Minibinder variants against a NIPSNAP domain-containing protein

The starting design is a 74-residue minibinder that rests its first and third helices against a NIPSNAP domain-containing protein. All structures and binding changes described here are computational predictions, not experimental observations.

Target sequence: MIHQLRIYEIFEHNKSAFHARFRDHAQRIMRKYGFEIVSMWEANSSQRTEFVYLLTWPDEVTKNAAWAKFMADEEWKEIKRVTSAEHGDLVGSIEDRVLVPTDYSPAFPGSS

Starting binder: SLLKDKSPAYEKRYKELEKKADKVMIEYYAKHGGLPFKEFLEEVLKELGKIEPLTEKDKEIVKEVVKDLVQLMK

This is the structural model for those sequences.
Amino acid sequence: MIHQLRIYEIFEHNKSAFHARFRDHAQRIMRKYGFEIVSMWEANSSQRTEFVYLLTWPDEVTKNAAWAKFMADEEWKEIKRVTSAEHGDLVGSIEDRVLVPTDYSPAFPGSS
Amino acid sequence: SLLKDKSPAYEKRYKELEKKADKVMIEYYAKHGGLPFKEFLEEVLKELGKIEPLTEKDKEIVKEVVKDLVQLMK
Repeated sequence: MIHQLRIYEIFEHNKSAFHARFRDHAQRIMRKYGFEIVSMWEANSSQRTEFVYLLTWPDEVTKNAAWAKFMADEEWKEIKRVTSAEHGDLVGSIEDRVLVPTDYSPAFPGSS
Repeated sequence: SLLKDKSPAYEKRYKELEKKADKVMIEYYAKHGGLPFKEFLEEVLKELGKIEPLTEKDKEIVKEVVKDLVQLMK
């Protein structure tokens, strides 16, 4: 089991459009390809606003295959094209880290 | 891009290179996550060059293709 930490730069002037796109479309299409989101957050600093989410995967091979299918999905490509044309860039830089849990890490909420 | 040649030959070549570049970028993104334009461009030029020799005009078109595709990957 591995985790994948995603950190998106998002922008105060259009973050409502980002959230609508992620909430209403990205999550649904991700689930189609077997994505499992543990949790999602906003983070804010003096330098930028971020959207942060954590994924869980059985292994990197499964992760890479699922991401390739998701990014190739024609509905998702069209949604990104339309929202970018209407609102400009919704996402700036992206940070992506594969994480391996430590054996002393507490369970996520909803586990016994 | 406002000053780019929009001829049928340019458009045909753009579409050919776009299809190949899209596949390369999706596979690269799946393994490495979101990356800046320069890293995607370097990878696309490398992989396309393995398939066929790229003219200097082709490389200019690939640069525009990758720029457009990076926008779509966000």

On binder helix 1, D22 forms a salt bridge with target K77, while I26, Y29 and A30 cover a largely nonpolar patch made of target N64, W67, A68, M71 and A72. Binder Y29 also hydrogen-bonds to target R6. At the binder's C-terminal end, Q71 hydrogen-bonds to target D89, L72 meets target K80 and R81, M73 lies against target M71, and K74 reaches target R21 and V91.

Each candidate makes one substitution in the baseline, the best binder so far, and is compared with it.

1. L72->W enlarges a helix 3 leucine that leans on target R81 and hydrogen-bonds through its backbone to target K80. The candidate underperforms in silico, and L72 stays. The binder takes a different pose, with W72 against target Y8, M71, K80, V91 and I94 and its backbone bonded to target R6. The indole probably gains these contacts at the expense of the original arrangement.

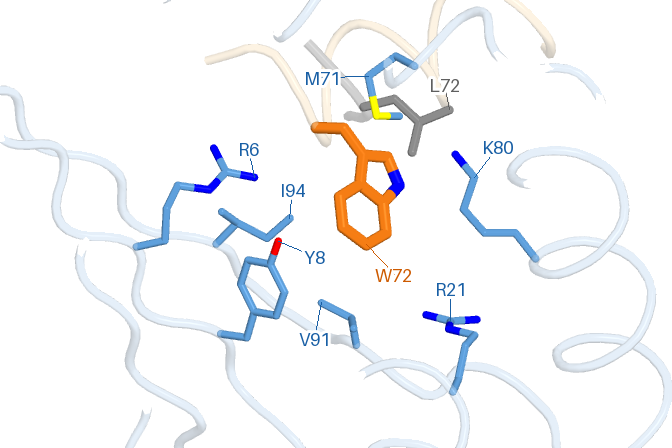
L72->W with target R6, Y8, R21, M71, K80, V91 and I94 in blue, the old side chain in gray and the new one in orange, with the old binder laid onto the new pose. In every panel, a dashed line is a polar contact in that particular model; the text counts only contacts that most of the models share.

2. G34->S adds a small polar side chain to a loop glycine that only grazes target R6 and I94. The modelled interface deteriorates sharply, and the substitution is dropped. No reliable pose emerges, so contacts cannot explain the loss. Serine may alter the loop's preferred shape without offering enough in return.

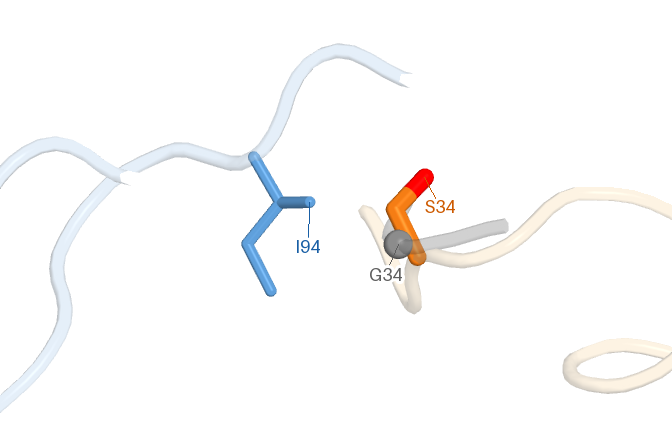
G34->S near target I94, with the variant laid onto the earlier pose.

3. A30->G removes the helix 1 methyl group that nestles against target N64, W67 and A68. Predicted binding is essentially unchanged, and the baseline keeps alanine. G30 loses that packing but makes a backbone hydrogen bond to target K63, which may offset the loss.

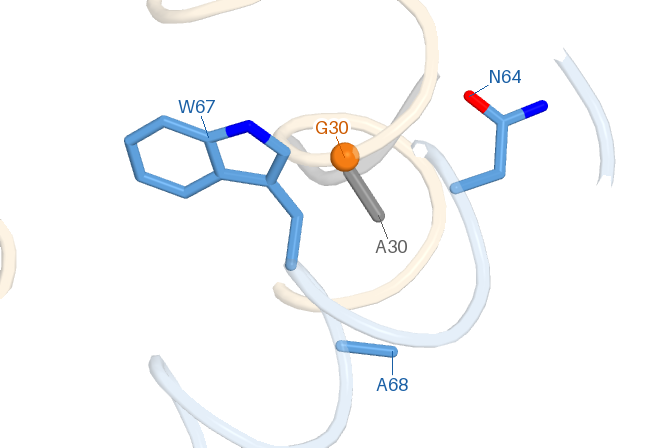
A30->G beside target N64, W67 and A68.

4. D22->E lengthens the helix 1 acid that pairs with target K77. The modelled interface improves, and this candidate becomes the baseline. E22 keeps the salt bridge, and binder M73 gains a backbone hydrogen bond to target K80. The extra methylene plausibly lets the charges meet while the rest of the binder settles more comfortably.

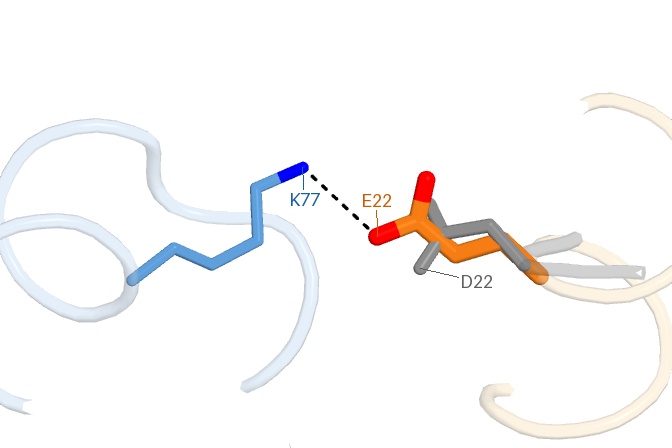
D22->E beside target K77.

5. P36->D puts an acid in place of a loop proline that has no lasting contact with the target. The substitution is expected to hurt badly and is not kept. D36 makes no stable contact either, yet the binder sits in a different pose. Proline restricts the backbone, so it may hold this loop in a shape that positions the interface residues.

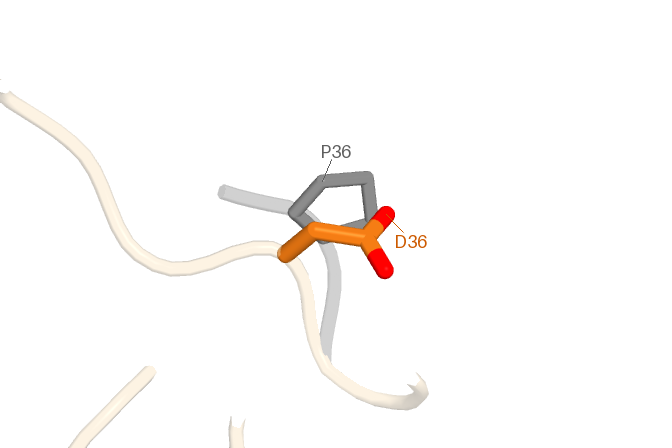
P36->D with the old binder laid onto the new pose and no target residue close enough to draw.

6. I26->W places a bulky aromatic group on helix 1, where isoleucine fits against target A68, M71 and A72. In silico it underperforms by a wide margin, so I26 remains. The variant cannot be placed on the target with confidence. A likely reason is that this closely fitting patch of target helix has no room for an indole.

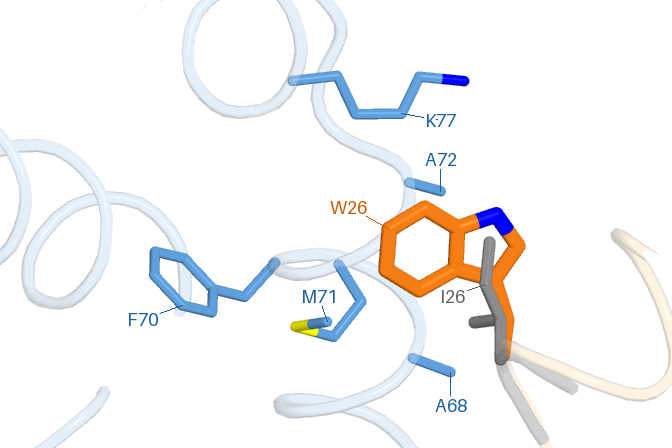
I26->W laid onto the earlier pose, with target A68, F70, M71, A72 and K77.

7. K31->Y replaces a helix 1 lysine lying at the fringe of target K63 and N64. The modelled interface deteriorates, and the baseline is unchanged. Y31 does settle against target N64, so the added contact does not account for the result. A flexible, well-solvated side chain may suit this edge better than a ring.

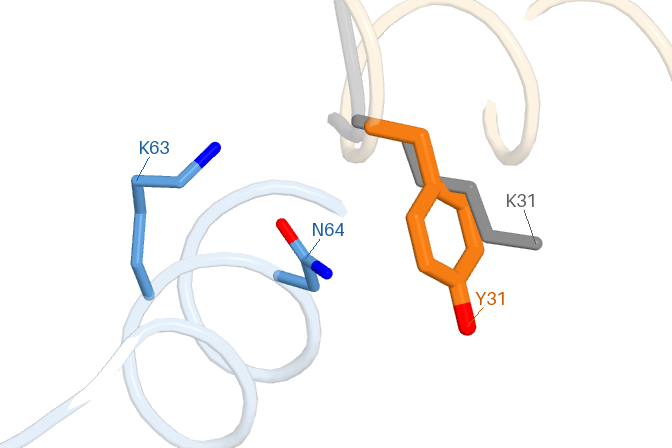
K31->Y beside target K63 and N64.

8. E22->R reverses the charge of the binder residue that forms the salt bridge with target K77. This is expected to hurt severely, and glutamate is retained. No dependable pose is found. Arginine would face a lysine of like charge, presumably turning an attraction into a repulsion.

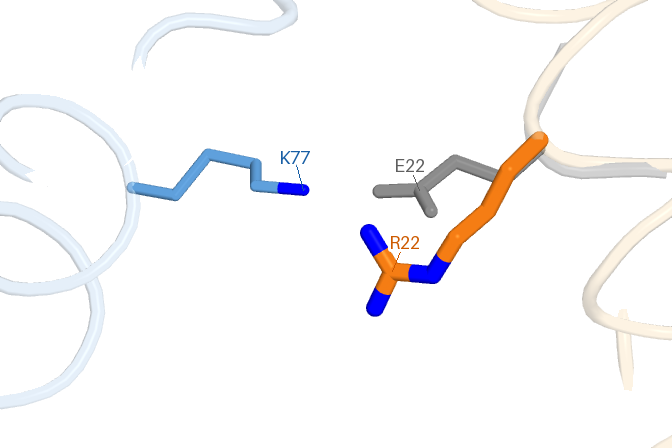
E22->R laid onto the earlier pose, with target K77.

9. F40->V shrinks a helix 2 residue that has no persistent contact with the target. The candidate outperforms the baseline in silico and replaces it. V40 also stays out of the interface, but binder K74 gains a hydrogen bond to the backbone of target G92. The effect seems indirect, perhaps through the way the binder's helices fit together.

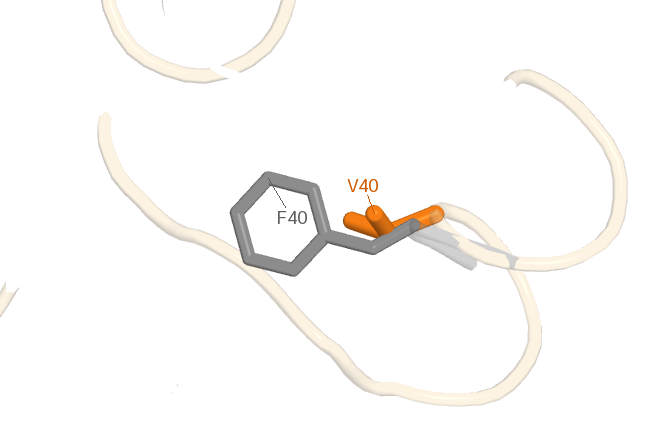
F40->V, with no target residue near enough to show.

10. G49->E adds an acidic side chain at a helix 2 position that does not steadily engage the target. The modelled interface is about as good as before, and G49 stays. E49 finds no regular partner on the target. Glutamate generally favors a helix more than glycine does, but no benefit shows here.

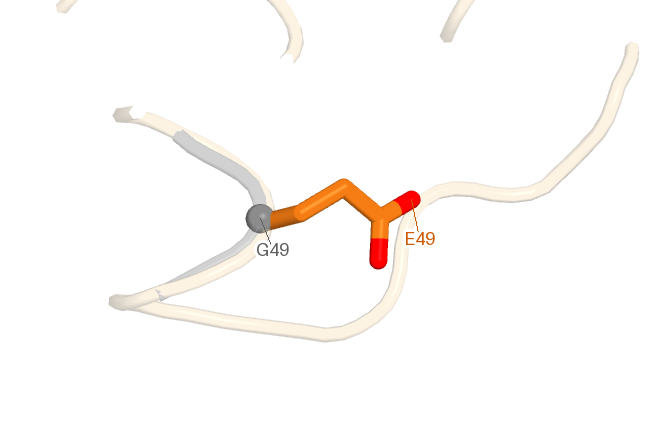
G49->E, with no target residue within drawing range.

11. G34->T puts a branched, hydroxyl-bearing side chain on the loop glycine, which in this baseline has no stable target contact. The substitution is expected to help and is carried forward. T34 rests on target strand residues I94 and E95, and binder K74 now touches I94 too. Threonine's extra methyl may supply packing that serine could not. However, serine was tried before D22->E and F40->V, so the background may also matter.

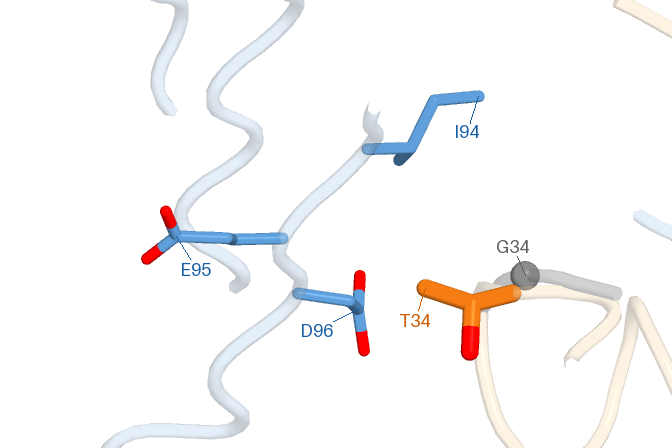
G34->T beside target I94, E95 and D96.

12. M73->Q makes a helix 3 side chain polar where methionine lies against target M71 and bonds through its backbone to target K80. The modelled interface deteriorates greatly, so methionine stays. Q73 still touches target M71 and hydrogen-bonds to K80, but binder K74 trades its packing against target V91 and its bond to G92 for contact with target D89 and backbone bonds to L90 and V91. Binder T34 also loses target E95. An amide is probably a poor partner for the nonpolar target methionine, and the rearranged tail does not appear to compensate.

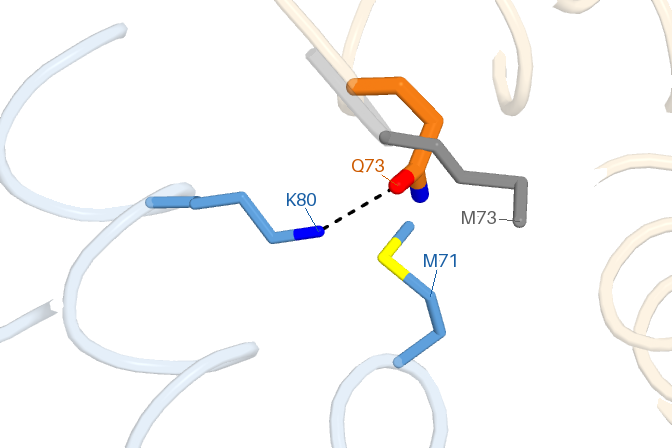
M73->Q beside target M71 and K80.

13. A30->E introduces a longer, charged side chain where alanine tucks against target N64, W67 and A68, its backbone now bonded to target K63. The candidate heavily underperforms in silico and is set aside. The pose shifts, and E30 only skims target N64, A65 and A68. Binder I26 loses target A72, while binder Y29 and G33 lose their hydrogen bonds to target R6. Since glycine is tolerated here, the likely problem is too much bulk and charge for a tight spot.

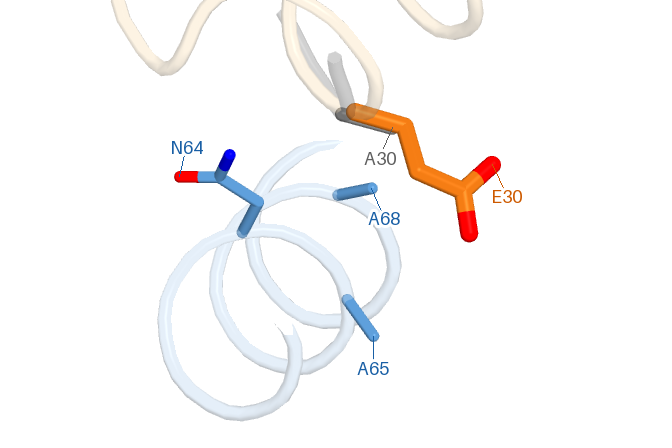
A30->E near target N64, A65 and A68, with the old binder laid onto the new pose.

14. L72->Q exchanges the helix 3 leucine, by now only brushing target K80, for a polar residue of similar size. The computed outcome is neutral, and the baseline keeps leucine. Q72 is just as marginal a neighbor of target K80, and binder K74 loses its contact with target I94. The position seems not to need a hydrophobic side chain, although the tryptophan result suggests a limit on size.

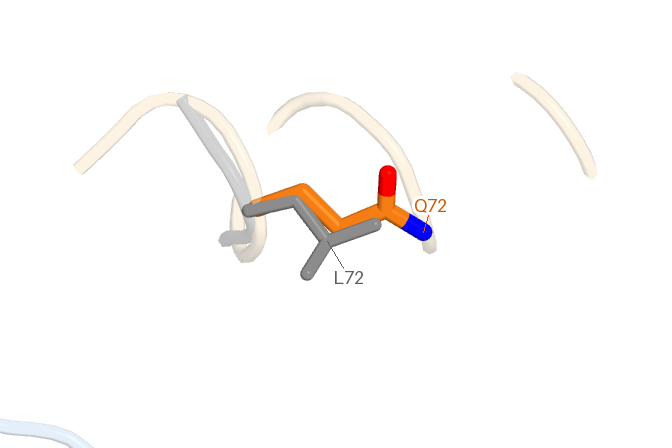
L72->Q, with no target residue close enough to appear.

15. E22->M replaces the binder glutamate paired with target K77 by an uncharged side chain of similar length. The substitution is expected to hurt, and E22 stays. M22 makes only glancing contact with that lysine, binder T34 loses target E95, and binder K74 loses target I94. Taken with aspartate and arginine, this suggests that length pays off here only when the side chain carries a negative charge.

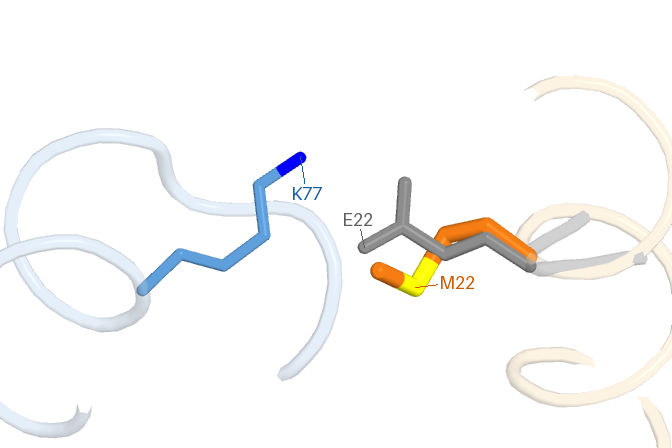
E22->M beside target K77.

16. K74->Y changes the binder's terminal lysine, which lies along target V91, G92 and I94, hydrogen-bonds to the G92 backbone, and bonds through its own backbone to target R21. The modelled interface deteriorates markedly, and lysine is kept. In a shifted pose, Y74 touches target K80, V91 and I94, hydrogen-bonds to target R21, and makes backbone bonds to target W76 and K80. Binder L72 also gains a backbone bond to target K80. On helix 1, however, I26, Y29 and A30 lose their links to target M71, R6 and K63, respectively. Accommodating the ring appears to pull that helix out of place.

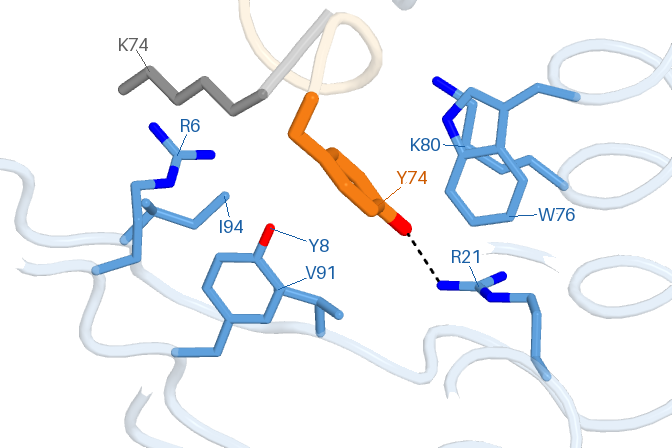
K74->Y among target R6, Y8, R21, W76, K80, V91 and I94, with the old binder laid onto the new pose.

The best design overall is candidate 11, which carries D22->E, F40->V and G34->T. It far outperforms the starting design in silico, and its interface is predicted with confidence.

Final binder: SLLKDKSPAYEKRYKELEKKAEKVMIEYYAKHGTLPFKEVLEEVLKELGKIEPLTEKDKEIVKEVVKDLVQLMK

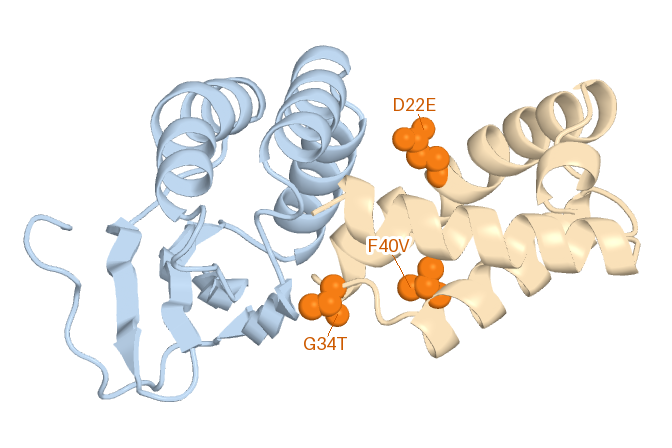
The whole final complex, with the target in pale blue, the binder in pale orange and the side chains that differ from the start as orange spheres.

Against this target, the predictions favor a binder whose helix 1 sits closely on the patch around target W67, A68 and M71. That means an acid at binder position 22, preferably glutamate, to meet target K77, a medium-sized hydrophobic residue such as isoleucine at 26, and a small residue at 30. Binder Y29 and the G33 backbone bond to target R6, and binder Q71 to target D89 and V91, though none of these positions is varied. Threonine is favored at binder position 34 to reach the target strand at I94 and E95. So are nonpolar methionine at 73, against target M71, and slender lysine at 74, along target V91, G92 and I94. Away from the interface, the predictions prefer proline at binder position 36 and valine over phenylalanine at 40. They disfavor the large aromatics tried at binder positions 26, 31, 72 and 74, a neutral or positive residue at 22, glutamate at 30, glutamine at 73 and, at least in the starting background, serine at 34. Extra local contacts are not expected to help when they displace the rest of the interface.